Q: The target is an HPr family phosphocarrier protein from Haloferacales: MERVVTVVPEDGLHARPAAKFVETAGEYEARVTVEPVDESRPAVAADSMLAVTGLGIKGGNSVKLVADGDDAEAVLDALEAVLTETVDESQ

The starting binder is a nanobody, numbered sequentially along its chain: QVQLVESGGGSVQAGGSLRLSCAASGNTFGIRHMGWFRQGPGKEREGVASINIRKGRTYYTDSVKGRFTISQDNAKNTIYLQMNSLKPEDTAMYFCAGEQETYDSDKGVVYSIYWGRGTQVTVSS

The predicted pose of the binder on its target:
Amino acid sequence: MERVVTVVPEDGLHARPAAKFVETAGEYEARVTVEPVDESRPAVAADSMLAVTGLGIKGGNSVKLVADGDDAEAVLDALEAVLTETVDESQ
Amino acid sequence: QVQLVESGGGSVQAGGSLRLSCAASGNTFGIRHMGWFRQGPGKEREGVASINIRKGRTYYTDSVKGRFTISQDNAKNTIYLQMNSLKPEDTAMYFCAGEQETYDSDKGVVYSIYWGRGTQVTVSS
Repeated sequence: MERVVTVVPEDGLHARPAAKFVETAGEYEARVTVEPVDESRPAVAADSMLAVTGLGIKGGNSVKLVADGDDAEAVLDALEAVLTETVDESQ
Repeated sequence: QVQLVESGGGSVQAGGSLRLSCAASGNTFGIRHMGWFRQGPGKEREGVASINIRKGRTYYTDSVKGRFTISQDNAKNTIYLQMNSLKPEDTAMYFCAGEQETYDSDKGVVYSIYWGRGTQVTVSS
């Protein structure tokens, strides 16, 4: 199951947004990978902080998420919410 | 601190096999993900295989699928990379990496990344 998402947070997939993305991906059983849409970089594990931050994704960039498993739709929904949310979480 | 030590590198002919090991020591609590990266001459470092320690879920780059197998021995804080059907293009310095999640009362969740020194794999035709 695939989904293309445009990243909304200004910092992109760095620091806190990346940590939230990685943590969210790890809460589900499905295998999830992420890759930049407009680059030829390979897809990487969405639950790896090193791999995700290594993509260099910034706000306004688009990524392709691929999920395989029984909860694939649920994890894609959750990850899309993380990538498109600008809500300030309590500090 | 976490220390990662690779072993098992060496020279083999094409079609051969090698098994790499990466042992983690020190304060290993909170390690969530471990994996193997490689860097060939004049190339960028690339991911090869990784494993989510808690779920056992594995990931592979396309060029090694079906030939390489990552595994873990939790009792020894060690991961392995079984490399079969080796090709000259697999020649590289192989690095172990580990990701540690810890909690800081001021900063919340903190991720730390550790790297091994690498072990050379050379595959001759």

A: All the structures and outcomes here come from computation, and none from laboratory measurement.

Q: What happens with aspartate in place of the binder's Glu99, in CDR3?

A: The mutation is predicted to weaken binding. Glu99 lies against the target's Ser48, Met49 and Leu50, hydrogen bonding to Ser48 and to the backbone of the other two. The variant has no reliable modelled pose. Aspartate keeps the charge but is one carbon shorter, so it probably cannot reach those partners as well.

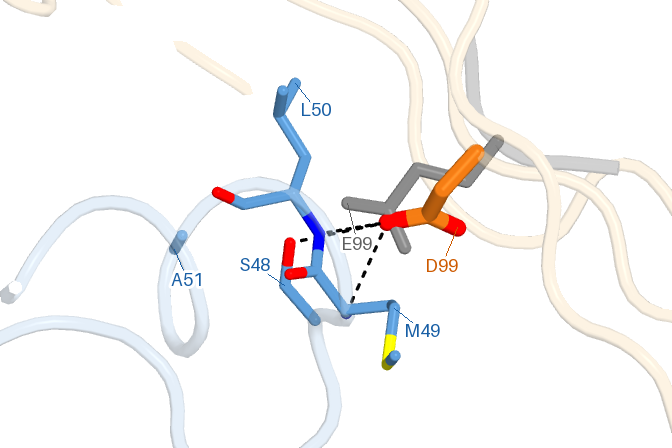
Aspartate replaces Glu99 near the target's Ser48, Met49 and Leu50, with the old side chain gray, the new one orange and target residues blue. Only one of the repeated predictions is pictured each time, with dashes for its possible hydrogen bonds; the text goes by what most predictions agree on, which may be fewer bonds.

Q: And glutamate in place of Tyr111, also in CDR3?

A: This variant is predicted to bind far worse. The tyrosine covers the target's Ala19, Val22 and Met49, a nonpolar patch on its helices. With glutamate the placement becomes uncertain, plausibly because a charged group is a poor substitute for a ring on such a surface.

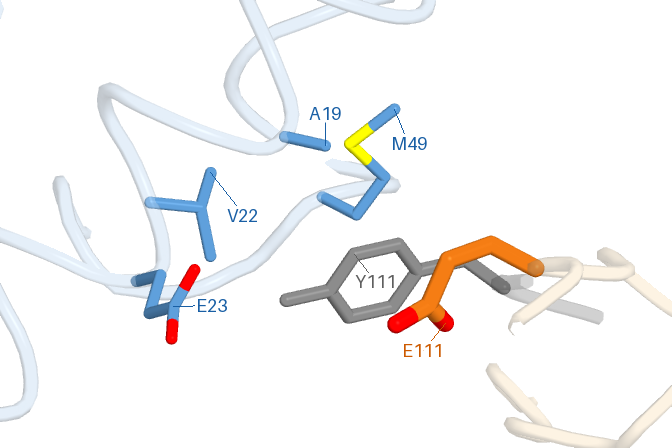
Glutamate replaces Tyr111 near the target's Ala19, Val22, Glu23 and Met49.

Q: What about tyrosine in place of Ile113, further along that loop?

A: It is expected to be a much weaker binder. Ile113 joins the framework's Phe37 and Trp115 around the target's Leu50. No dependable pose emerges with tyrosine, whose long ring may crowd this hydrophobic cluster.

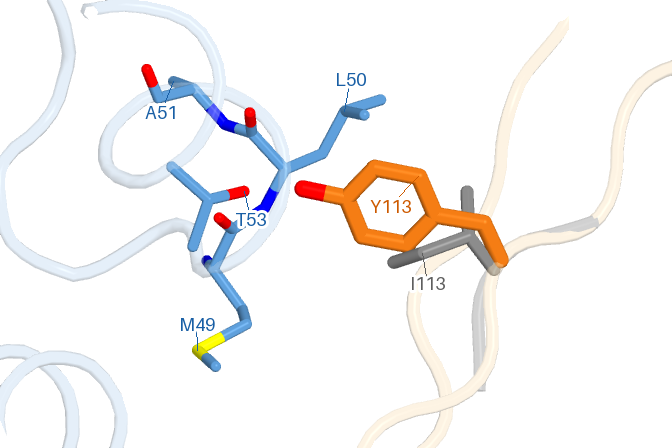
Tyrosine replaces Ile113, overlaid on the earlier pose near the target's Met49 and Leu50.

Q: What does phenylalanine in place of His33 do in CDR1?

A: It is predicted to improve binding, and this variant becomes the template. Histidine touches the target's Asp47 and Ser48 and hydrogen bonds to Asp47. Phenylalanine gives up that bond but still meets both residues and also reaches Ala45. Broader nonpolar contact with this loop seems to outweigh the loss.

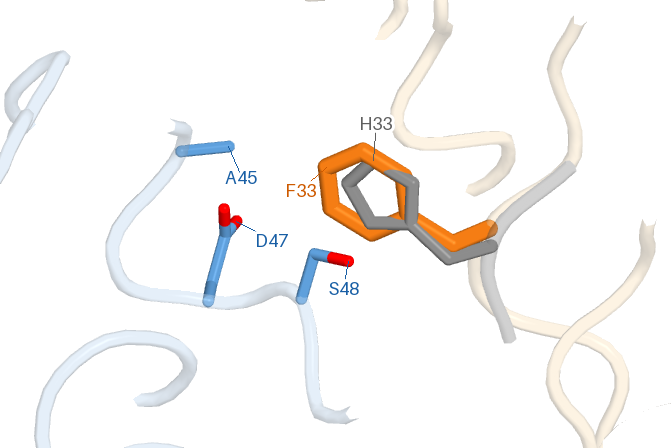
Phenylalanine replaces His33 beside the target's Ala45, Asp47 and Ser48.

Q: How does lysine in place of Ala97, at the base of CDR3, compare with that template?

A: It is predicted to impair binding severely. Alanine only grazes the target's Leu50, and the lysine variant cannot be placed with confidence. A long, charged side chain probably has neither room nor a partner beside that leucine.

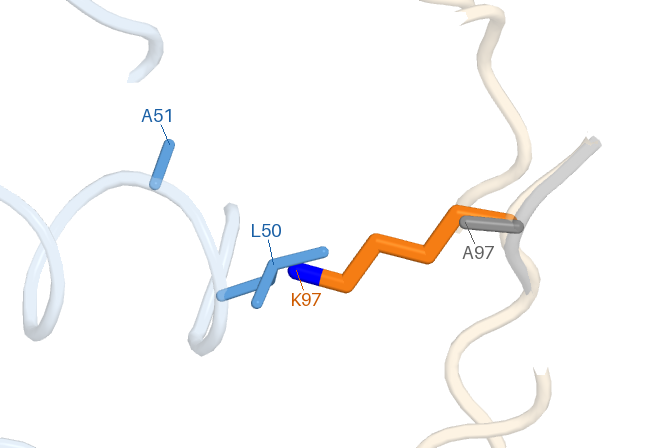
Lysine replaces Ala97, overlaid on the earlier pose near the target's Leu50 and Ala51.

Q: Suppose CDR1 has tryptophan in place of Phe33?

A: That is predicted to bind worse. Of the target residues that phenylalanine meets, tryptophan keeps Ser48 and loses Ala45 and Asp47, suggesting that the larger ring fits awkwardly. The binder's Lys55 gains a salt bridge to the target's Glu29, apparently without making up the difference.

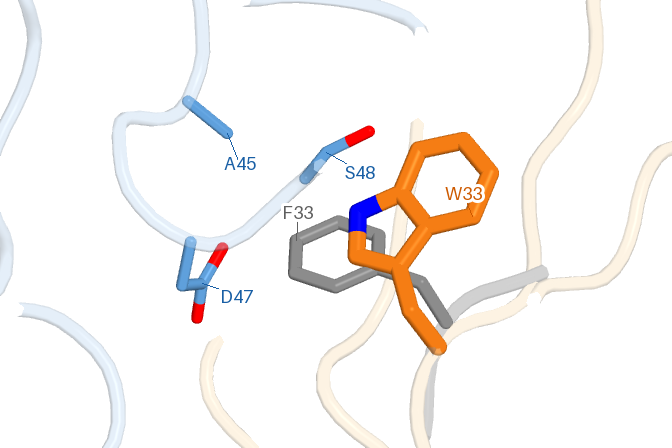
Tryptophan replaces Phe33 near the target's Ala45, Asp47 and Ser48.

Q: In CDR2, what comes of histidine in place of Tyr59?

A: The variant is expected to be a weaker binder. Tyr59 rests against the target's Arg31, on a strand, and Ala45, while hydrogen bonding to Asp47. Histidine leaves the pose unresolved, and its smaller ring may be unable to span these residues.

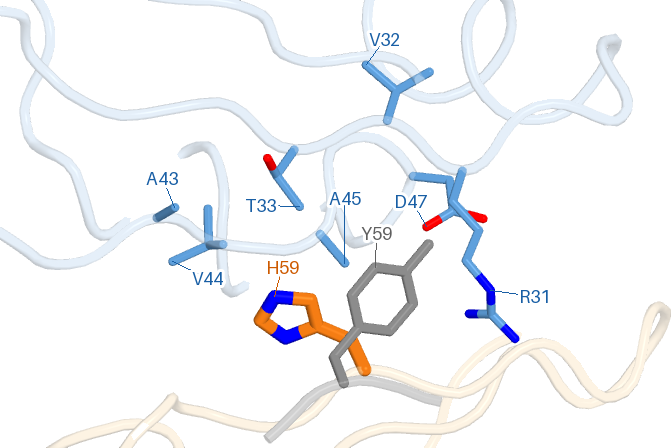
Histidine replaces Tyr59 near the target's Arg31, Thr33, Ala45 and Asp47.

Q: What about glycine in place of Glu99?

A: This mutation is predicted to weaken binding greatly, and no trustworthy pose results. Glycine has no side chain to supply glutamate's hydrogen bonds or its contact with the target's Ser48, Met49 and Leu50, so it probably leaves a gap there.

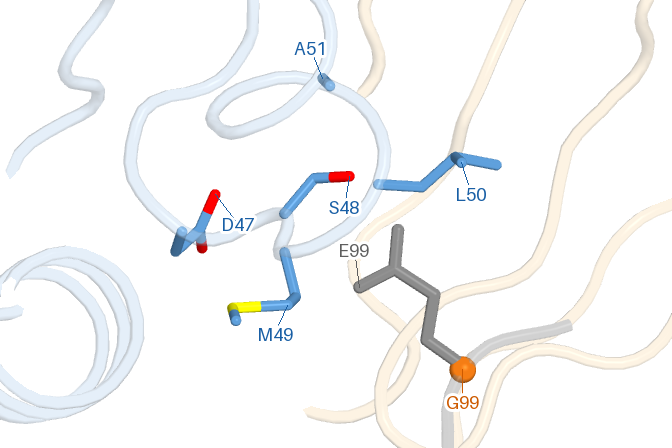
Glycine replaces Glu99, overlaid on the earlier pose near the target's Ser48, Met49 and Leu50.

Q: And glycine in place of Lys55, in CDR2?

A: It is predicted to bind much worse. In the template, lysine hydrogen bonds to the backbone of the target's Gly26 and Tyr28, where a helix gives way to a loop. Exposed carbonyls at a helix end suit a positive amino group. Removing that group may explain why the variant finds no settled position.

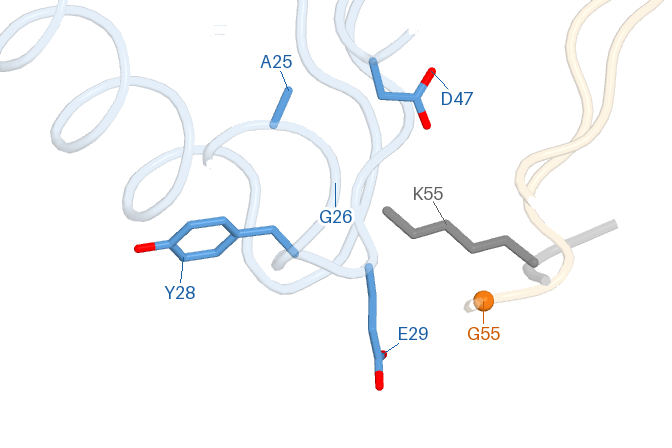
Glycine replaces Lys55 near the target's Gly26, Tyr28 and Glu29.

Q: How does leucine in place of Phe33 fare?

A: It is predicted to impair binding heavily, and its pose is uncertain. Leucine is hydrophobic too, but lacks the flat face that phenylalanine presents to the target's Ala45, Asp47 and Ser48. Together with histidine and tryptophan, this suggests that ring shape and size both matter.

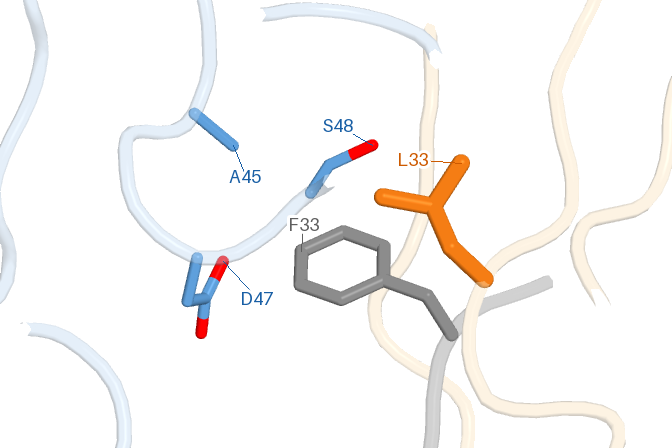
Leucine replaces Phe33 near the target's Ala45, Asp47 and Ser48.

Q: What is the effect of phenylalanine in place of Tyr59?

A: The variant is predicted to bind worse, with no firm placement on the target. The ring remains and only the hydroxyl is gone, which points to the hydrogen bond with the target's Asp47 as useful in this template.

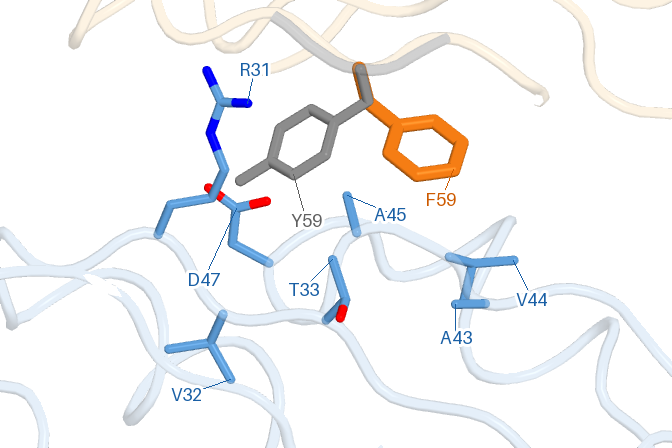
Phenylalanine replaces Tyr59 near the target's Arg31, Ala45 and Asp47.

Q: And arginine in place of Tyr111?

A: It is expected to be a far weaker binder. In this template the tyrosine covers the target's Ala19, Val22 and Met49 and also hydrogen bonds to the backbone of Glu23. Arginine yields no credible pose. Since both charges fare badly here, the likely need is an uncharged ring over the nonpolar patch.

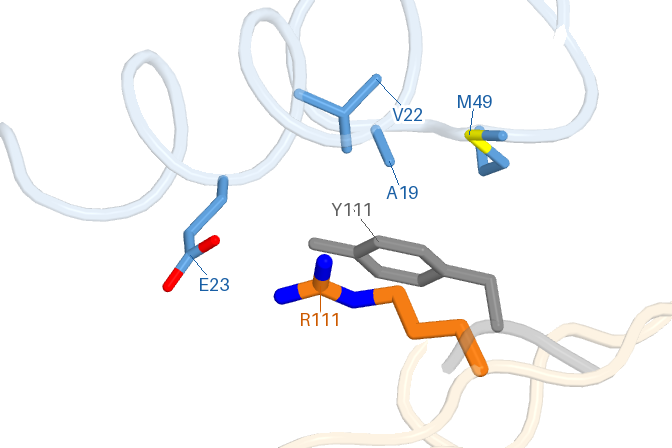
Arginine replaces Tyr111 near the target's Ala19, Val22, Glu23 and Met49.

Q: What about threonine in place of Tyr59?

A: This is predicted to weaken binding sharply, leaving the pose in doubt. Threonine has a hydroxyl, but is probably too short to reach the target's Asp47 or cover Arg31 and Ala45. Its larger penalty, compared with histidine or phenylalanine, suggests that the ring contributes as well.

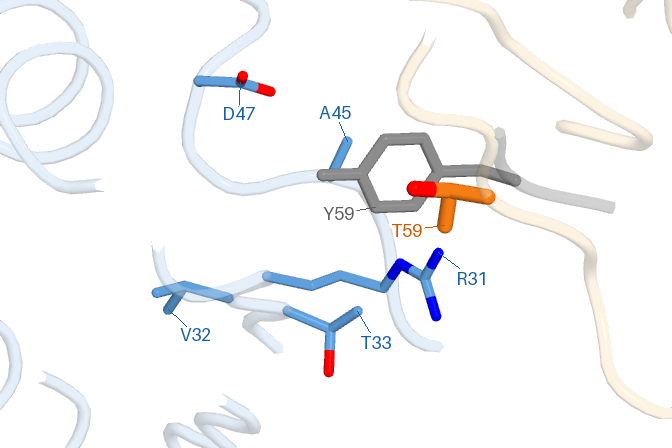
Threonine replaces Tyr59 near the target's Arg31, Ala45 and Asp47.

Q: What happens with serine in place of Lys55?

A: The variant is predicted to bind far worse and has no dependable pose. Serine can donate a hydrogen bond, but lacks the reach and charge that lysine brings to the backbone of the target's Gly26 and Tyr28. The same lack could account for the glycine result.

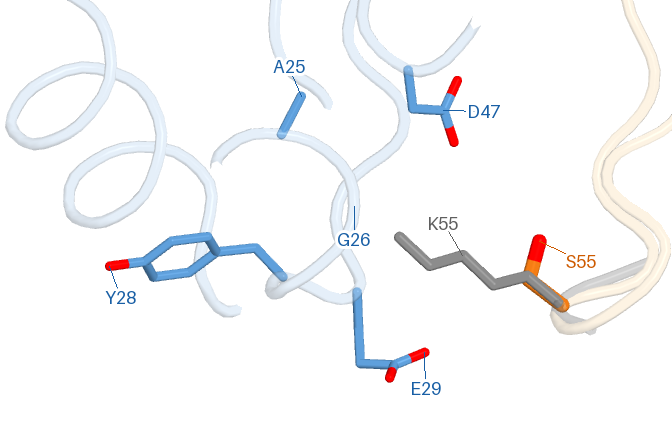
Serine replaces Lys55, overlaid on the earlier pose near the target's Gly26, Tyr28 and Glu29.

Q: And threonine in place of Glu99?

A: It is predicted to impair binding greatly, again without a reliable placement. This short, neutral side chain probably cannot reproduce glutamate's bonds to the target's Ser48 and the backbone of Met49 and Leu50. Aspartate costs less than threonine or glycine, so both charge and length appear to count, as suits the exposed amides at the start of a helix.

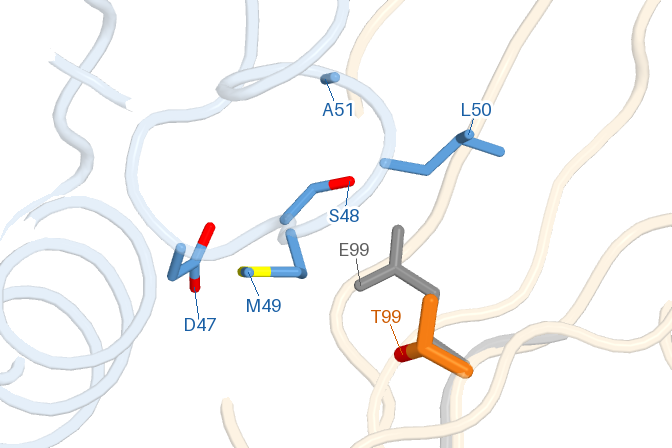
Threonine replaces Glu99, overlaid on the earlier pose near the target's Ser48, Met49 and Leu50.

Q: What does phenylalanine in place of Arg57 do in CDR2?

A: It is predicted to strengthen binding greatly, and joins Phe33 in the new template. Arginine hydrogen bonds to the backbone of the target's Glu29 and lies against Arg31, putting like charges together. Phenylalanine drops that bond and settles against Ala30 and Arg31, which may relieve repulsion while adding nonpolar contact.

Its neighbours in the binder also adjust. Arg54 gains a hydrogen bond to the backbone of the target's Gly26, while Lys55 trades its own bond there for one to the backbone of Ala25 and now leans against Gly26.

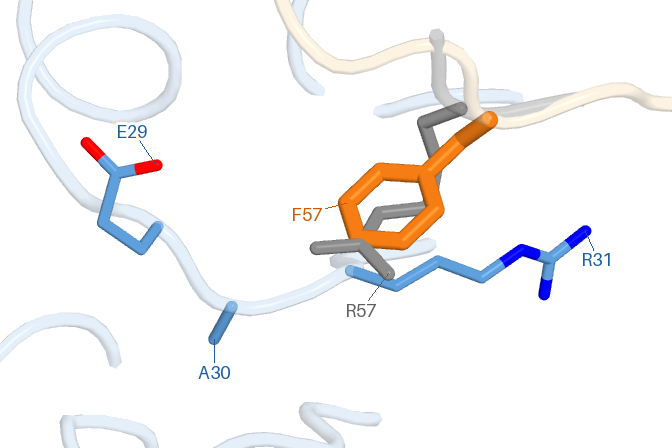
Phenylalanine replaces Arg57 beside the target's Glu29, Ala30 and Arg31.

Q: What about aspartate in place of Gly108, in CDR3?

A: This variant is expected to be a stronger binder, and the mutation is kept. Glycine has no consistent contact with the target, and aspartate only brushes its Arg16. The opposite charges may attract, but so light a contact hardly explains the result. Elsewhere, the binder's Tyr103 now touches and hydrogen bonds to the target's Glu23, and the binder's Val109 meets Ala19, so the benefit may come from a repositioned loop.

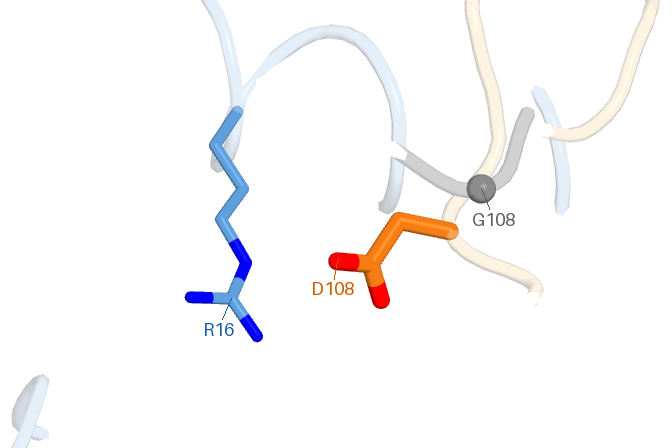
Aspartate replaces Gly108 near the target's Arg16.

Q: Which design comes out best overall?

A: The one with phenylalanine in place of both His33 and Arg57, and aspartate in place of Gly108. It is predicted to bind far better than the starting nanobody, and its interface is modelled with confidence.

Its sequence is: QVQLVESGGGSVQAGGSLRLSCAASGNTFGIRFMGWFRQGPGKEREGVASINIRKGFTYYTDSVKGRFTISQDNAKNTIYLQMNSLKPEDTAMYFCAGEQETYDSDKDVVYSIYWGRGTQVTVSS

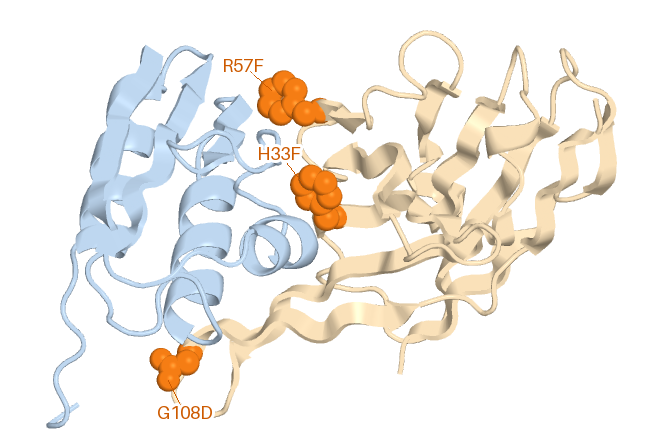
The final complex shows the target in pale blue and the binder in pale orange, with side chains that differ from the start as orange spheres.

Q: What does this target want from a binder?

A: The predictions favor aromatic rings on its exposed surfaces: Phe33 against the target's Ala45, Asp47 and Ser48, Phe57 against Ala30 and Arg31, and Tyr111 over Ala19, Val22 and Met49. Tyrosine is also preferred at binder position 59, beside the target's Arg31 and Ala45, although its hydrogen bond to Asp47 is absent from the final model. The target's Leu50 suits a close hydrophobic surround of the binder's Phe37, Ile113 and Trp115.

They also favor long, charged side chains where the target exposes its backbone: Glu99 at Met49 and Leu50, and Lys55 at Ala25 and Tyr28. In the final model, Lys55 also forms a salt bridge with the target's Asp47, and the binder's Arg54 forms one with Glu29. Aspartate is favored over glycine at binder position 108, perhaps indirectly.

In the binder, the predictions argue against shortening Glu99 or Lys55, charging position 111, putting lysine at 97 or tyrosine at 113, keeping arginine at 57, or swapping Phe33 for leucine or tryptophan.